Nanobody substitutions against archaeal elongation factor 1-beta

The site on archaeal elongation factor 1-beta poses a mixed chemical problem. Its strands and neighbouring helix display leucine, valine and tyrosine among lysines, an arginine and acidic residues. A binder has to cover the nonpolar groups while leaving the charges access to water or a partner.

Target sequence: MSARVLVTLKVYPVDIEVDLDDLAKRIAEGLPKEYKLLDYKKEPIAFGLNALMTLISIPEETVGGTEDLEERVKRVDGVSEVEVLFVRRVS

Starting nanobody: QVQLVESGGGLAQAGGSLRLSCAASGRTSSTNPSAWFRQPPGKEREFVAAGTRSGGITYYADSVKGRFTISRDNAKNTVYLQMNSLKPEDTAVYYCAADVIMGGDDYALVEYWGQGTQVTVSS

The structures and binding effects described here all come from modelling, and none is a laboratory result. Residues are numbered sequentially along each chain, without an antibody numbering scheme. Substitutions are always in the nanobody, and each step is compared with the reference, the best design up to that point.

1. What does T52V+Y59P+G103N do to the starting design? It is predicted to weaken binding. In CDR2, Y59 lies against the target's K36 and hydrogen-bonds to the backbone of its L37, while the nanobody's T52 and G103 only graze the target. The variant has no reliable pose, so its new contacts are unknown. Proline lacks tyrosine's reach and hydroxyl group, making it the likeliest cause.

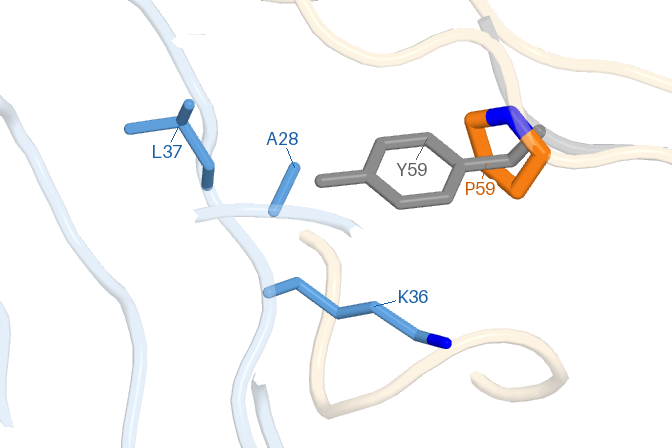
Y59P beside target residues A28, K36 and L37, with the old side chain gray, the new one orange and the target blue. Here and below, any dashes link polar atoms that lie close in one sampled model; the text goes by what most predictions agree on, which may be fewer bonds.

2. How does S54T+I57A+Y59K, all in CDR2, compare? Predicted affinity is lower. In the reference, I57 sits among the target's A24, K25, A28, L37 and Y40, between helix and strand, and the nanobody's S54 also touches that tyrosine. No dependable pose emerges. Alanine probably underfills the hollow, while lysine at 59 would bring a positive charge close to the target's K36.

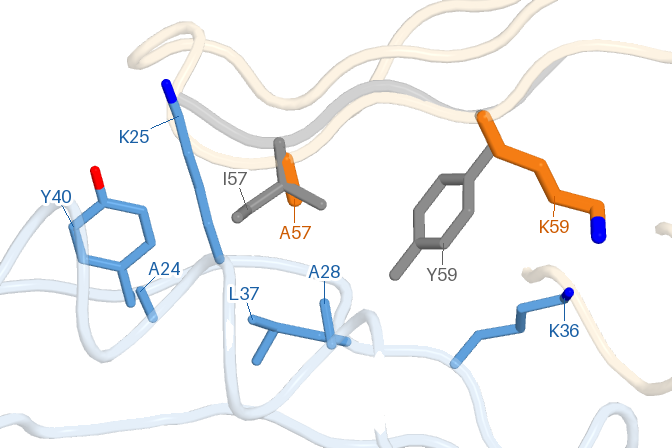
I57A and Y59K with target residues A24, K25, A28, K36, L37 and Y40.

3. What follows from T31I+M102E? The pair is predicted to destabilize the complex. M102 in CDR3 rests on the target's K36 and L38, and its backbone hydrogen-bonds to the target's S57. T31 in CDR1 makes only glancing contact. The variant cannot be placed confidently. Glutamate might pair with the lysine, but holding a charge against leucine plausibly costs more than that would return.

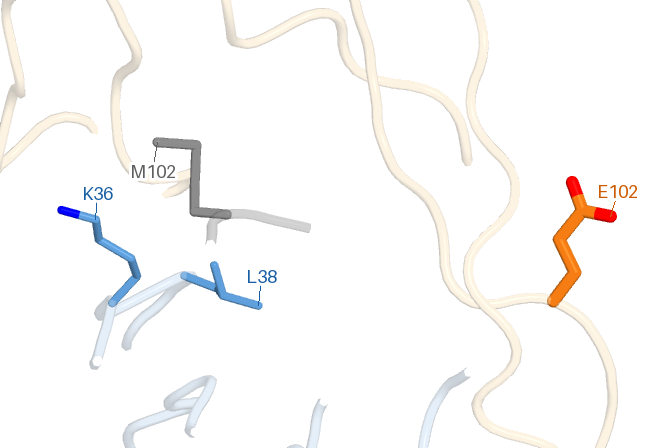
M102E near target residues K36 and L38.

4. What is the effect of I57R+Y59N? The variant is inferior by the score, and its pose is uncertain. Arginine replaces the compact isoleucine that nestles against the target's helix, and would carry a positive charge toward K25 there. Asparagine can form hydrogen bonds, but is probably too short to reach the target's L37 backbone as tyrosine does. Either substitution could account for the result.

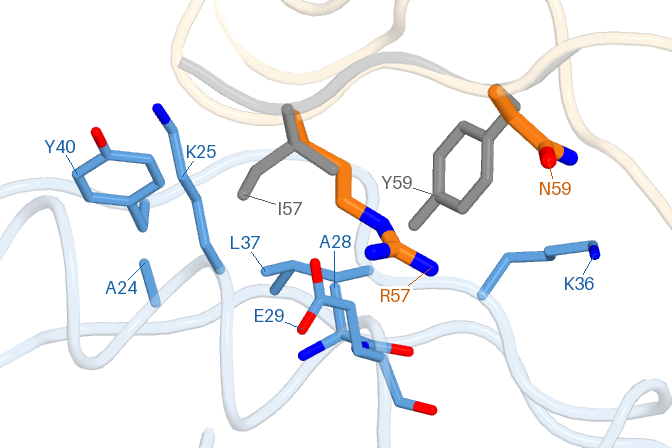
I57R and Y59N with target residues A24, K25, A28, E29, K36, L37 and Y40.

5. How does the design fare with Y59G+D105E? These substitutions are predicted to diminish binding, and no convincing complex results. Glycine removes the entire side chain that meets the target's K36 and L37. D105 in CDR3 forms a salt bridge with the target's K33, and glutamate keeps that charge on a longer arm. Losing the ring seems the greater disturbance, although the two effects are not separated.

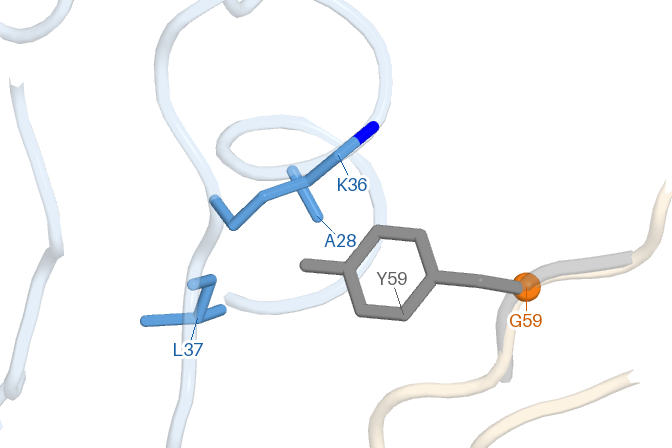
Y59G beside target residues A28, K36 and L37.

6. What happens with Y59L+L109P? Predicted affinity falls. Leucine at 59 could still cover the hydrocarbon stem of the target's K36, but its side chain cannot hydrogen-bond. L109 in CDR3 touches the target's M1, and proline would shorten that side chain and constrain the loop. With the variant's pose unresolved, both explanations remain open.

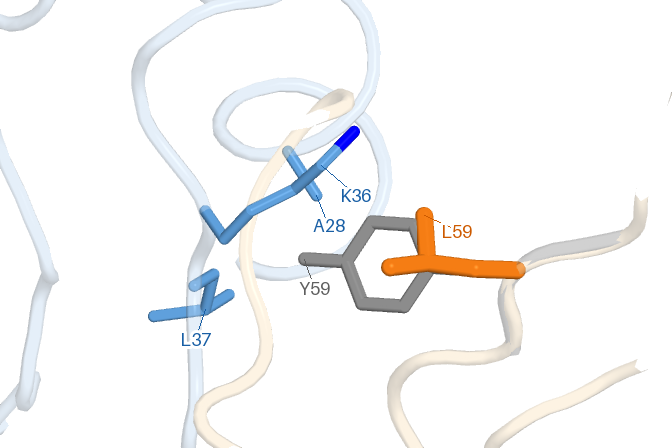
Y59L beside target residues A28, K36 and L37.

7. Where does Y59V+A108N leave the design? It is predicted to destabilize the complex, with no trustworthy pose. Valine offers neither a broad face for the target's K36 nor a donor for its L37 backbone. A108 in CDR3 sits against the target's R4, where the larger, polar asparagine may fit poorly.

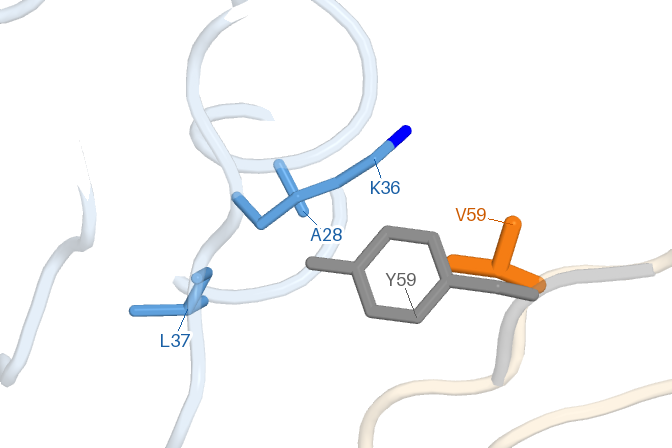
Y59V beside target residues A28, K36 and L37.

8. What comes of S54G+I101L+D105Q? The combination is predicted to weaken binding and yields no settled pose. I101 in CDR3 contacts R4, L6 and V90 on the target's strands, and leucine has the same size but branches farther from the backbone. Glycine removes the serine side chain beside the target's Y40, and neutral glutamine cannot keep the salt bridge to its K33. Any of these could contribute.

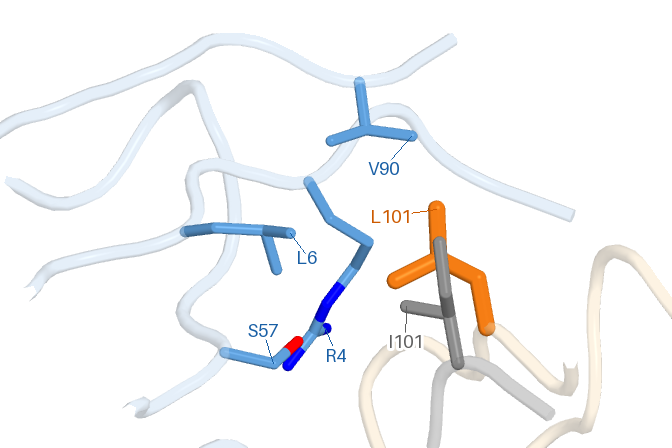
I101L among target residues R4, L6, S57 and V90.

9. What does S29D+I101V do? It is predicted to strengthen binding and becomes the reference. Position 29 in CDR1 has no lasting target contact as serine or aspartate. V101 keeps the contact with the target's R4 but, in this model, loses those with L6 and V90. The contacts therefore do not explain the gain. Valine's isoleucine-like branching may suit the loop, but neither substitution is tested alone.

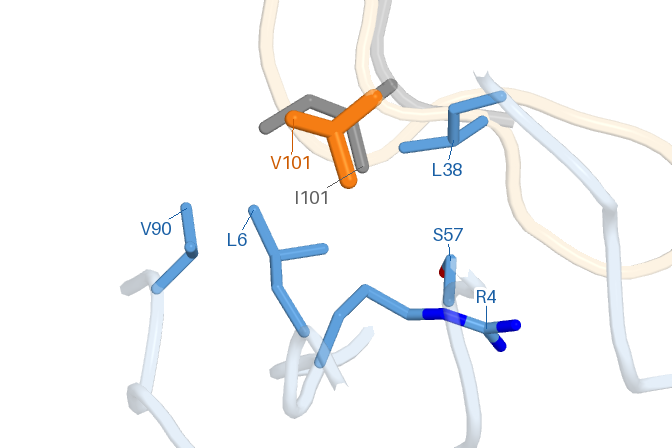
I101V among target residues R4, L6, L38, S57 and V90.

10. How does I57M+A108L compare with this reference? Predicted affinity is much lower, and the variant has no reliable placement. I57 here touches the target's K25, A28, L37 and Y40. Methionine is also nonpolar, but its flexible, unbranched chain may fill that space less snugly. Leucine at 108 could instead crowd the target's R4.

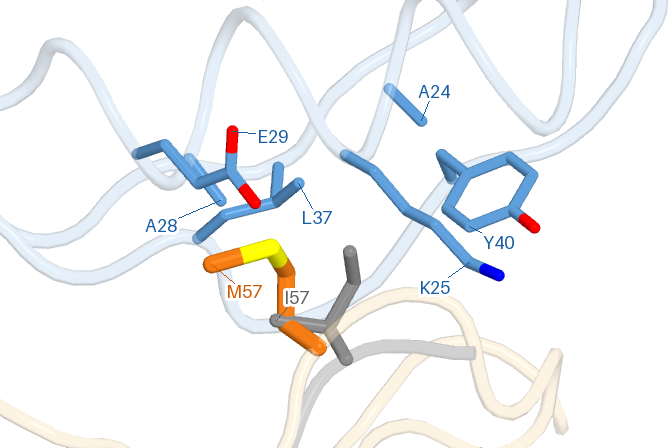
I57M with target residues A24, K25, A28, E29, L37 and Y40.

11. What is the result of Y59I+D105G? The variant is far inferior by the score, with an undetermined pose. Isoleucine cannot reproduce tyrosine's hydrogen bond to the target's L37 backbone. Glycine removes the salt bridge to the target's K33 and may loosen CDR3. Two polar links are thus given up together, so the cost cannot be assigned to one.

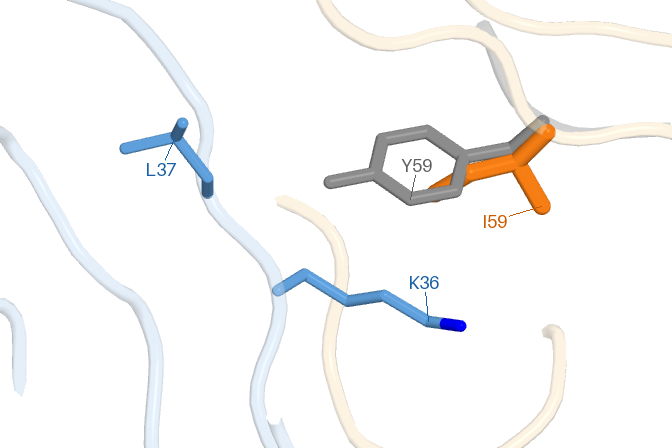
Y59I beside target residues K36 and L37.

12. How does the design respond to N32Q+P33M+M102L? The combination is predicted to boost binding greatly and is carried forward. In CDR1, position 32 moves its contact from the target's D39 to L55, and M33 covers the target's L38 as proline did. L102 keeps the contact with the target's K36 and the backbone hydrogen bond to its S57, while V101 takes its place against L38. The nanobody's R53 gains a salt bridge to the target's D39, and Y107 meets the target's R4. Meanwhile G104 loses a backbone hydrogen bond to the target's K36, and D105 its contact with K33. The loops appear to settle into a better overall fit, for which no single substitution can be credited.

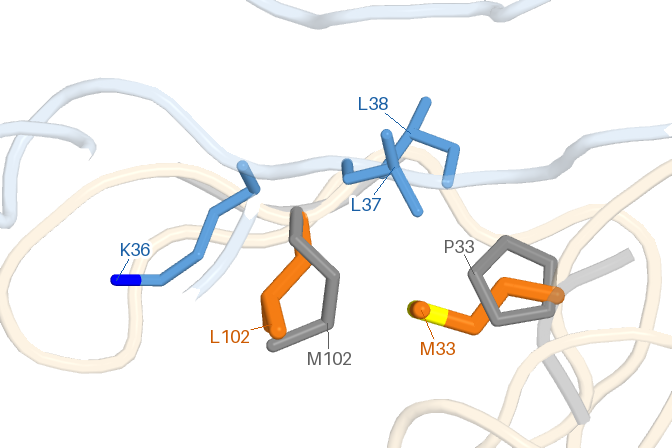
M102L and P33M near target residues K36, L37 and L38.

13. What does T31W+D105W bring? It is predicted to destabilize the complex severely. Neither T31 in CDR1 nor D105 in CDR3 holds a persistent target contact in the reference, and the variant has no credible pose. Lost side-chain contacts therefore offer no explanation. The bulky tryptophans may clash or reshape loops that position other residues.

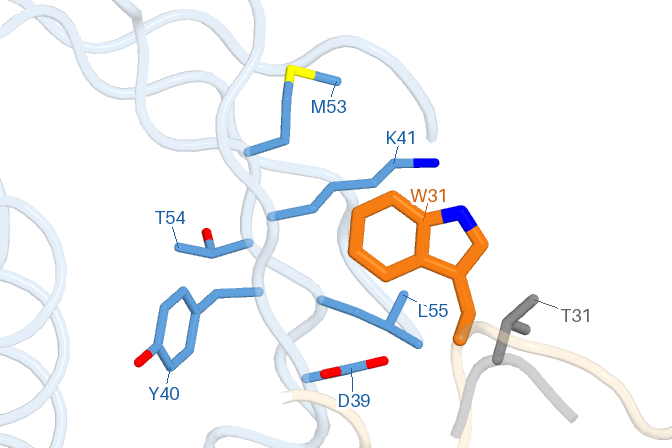
T31W with target residues D39, Y40, K41, M53, T54 and L55.

14. What is the effect of Q32N+Y107R? Predicted affinity is higher, and this variant becomes the reference. Restoring asparagine at 32 trades contact with the target's L55 for light touches on L38, D39 and L55. In CDR3, Y107 lies against the target's S2 and R4 and hydrogen-bonds to the S2 backbone, whereas R107 lies against M1. L109 also gains contact with that methionine, while R53 loses its salt bridge to the target's D39. Better coverage of the target's N-terminus may outweigh the polar losses, though the contacts do not establish this.

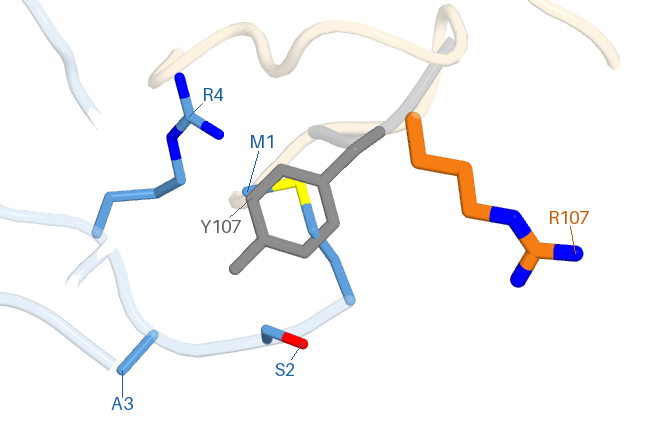
Y107R near target residues M1, S2, A3 and R4.

15. How does T52V+L102D+G104W fare? It is predicted to diminish binding sharply, leaving no dependable pose. T52 now sits against the target's L38 and D39, and valine would remove a hydroxyl near that acid. Aspartate at 102 replaces the leucine lying along the target's K36 with a short, charged group, echoing the glutamate of step 3. G104 only brushes the target, but tryptophan could crowd the site or distort CDR3.

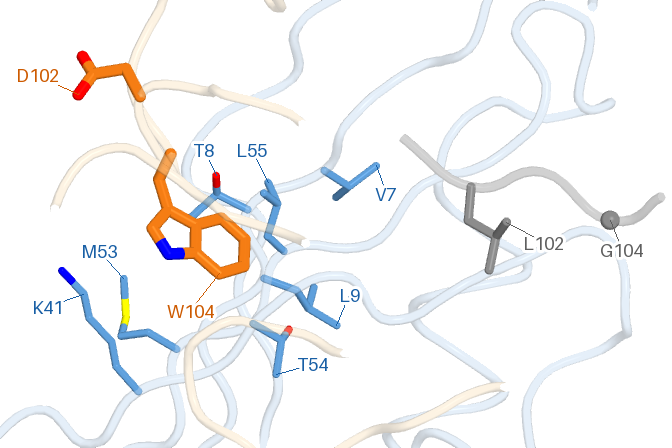
G104W and L102D with target residues V7, T8, L9, K41, M53, T54 and L55.

16. What follows from A108G+L109S? The pair is predicted to weaken binding substantially, and its pose is uncertain. L109 covers the target's M1, V90 and S91, where the two ends of the chain meet, while A108 only skims M1. Small, polar serine probably leaves this largely nonpolar patch exposed, and glycine may make the loop more mobile.

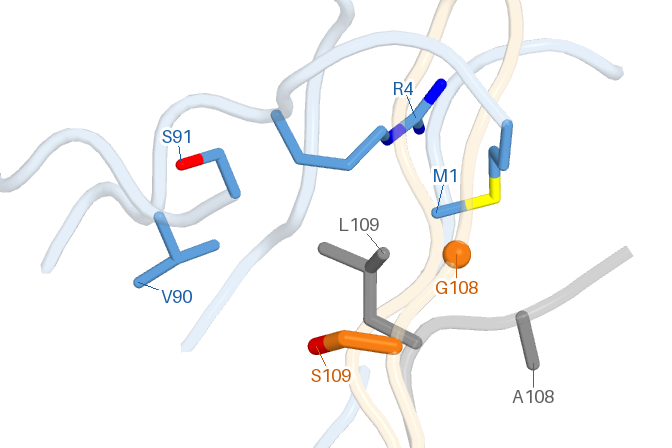
L109S and A108G with target residues M1, R4, V90 and S91.

The best design overall comes from step 14. It carries S29D+P33M+I101V+M102L+Y107R, has a confidently modelled interface and is far superior to the start by the score.

Final nanobody: QVQLVESGGGLAQAGGSLRLSCAASGRTDSTNMSAWFRQPPGKEREFVAAGTRSGGITYYADSVKGRFTISRDNAKNTVYLQMNSLKPEDTAVYYCAADVVLGGDDRALVEYWGQGTQVTVSS

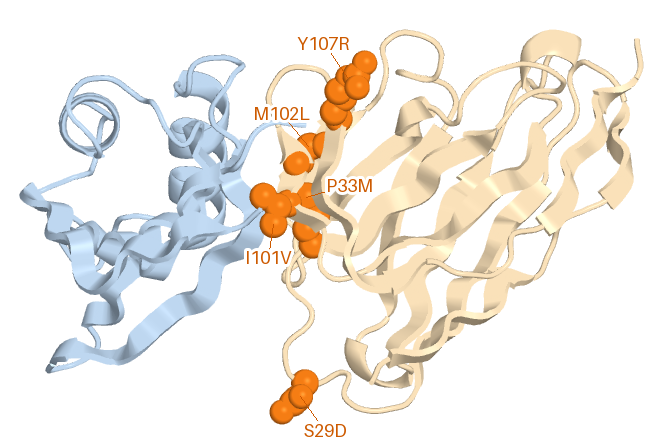
The whole final complex, with the target pale blue, the nanobody pale orange and side chains that differ from the start as orange spheres.

For this target, the predictions favor keeping CDR2 intact. I57 supplies a branched, nonpolar side chain between the target's helix and its L37 and Y40. Y59 supplies a ring against the target's K36 and a hydrogen bond to its L37 backbone. The small, polar T52 and S54 sit along target residues 38 to 40.

Elsewhere the predictions favor moderately sized nonpolar groups: M33 on the target's L38, V101 against its R4, L6, L38 and V90 in the final model, L102 along its K36 with a backbone hydrogen bond to its S57, and L109 over its chain ends, with R107 also touching M1. Individual salt bridges appear less important than this packing.

The modelled results argue against replacing I57 or Y59, placing an acid at 102, putting serine or proline at 109, and adding tryptophan at 31, 104 or 105. Because every step combines substitutions, these preferences are inferences, best supported where several different replacements point the same way, as at 57 and 59.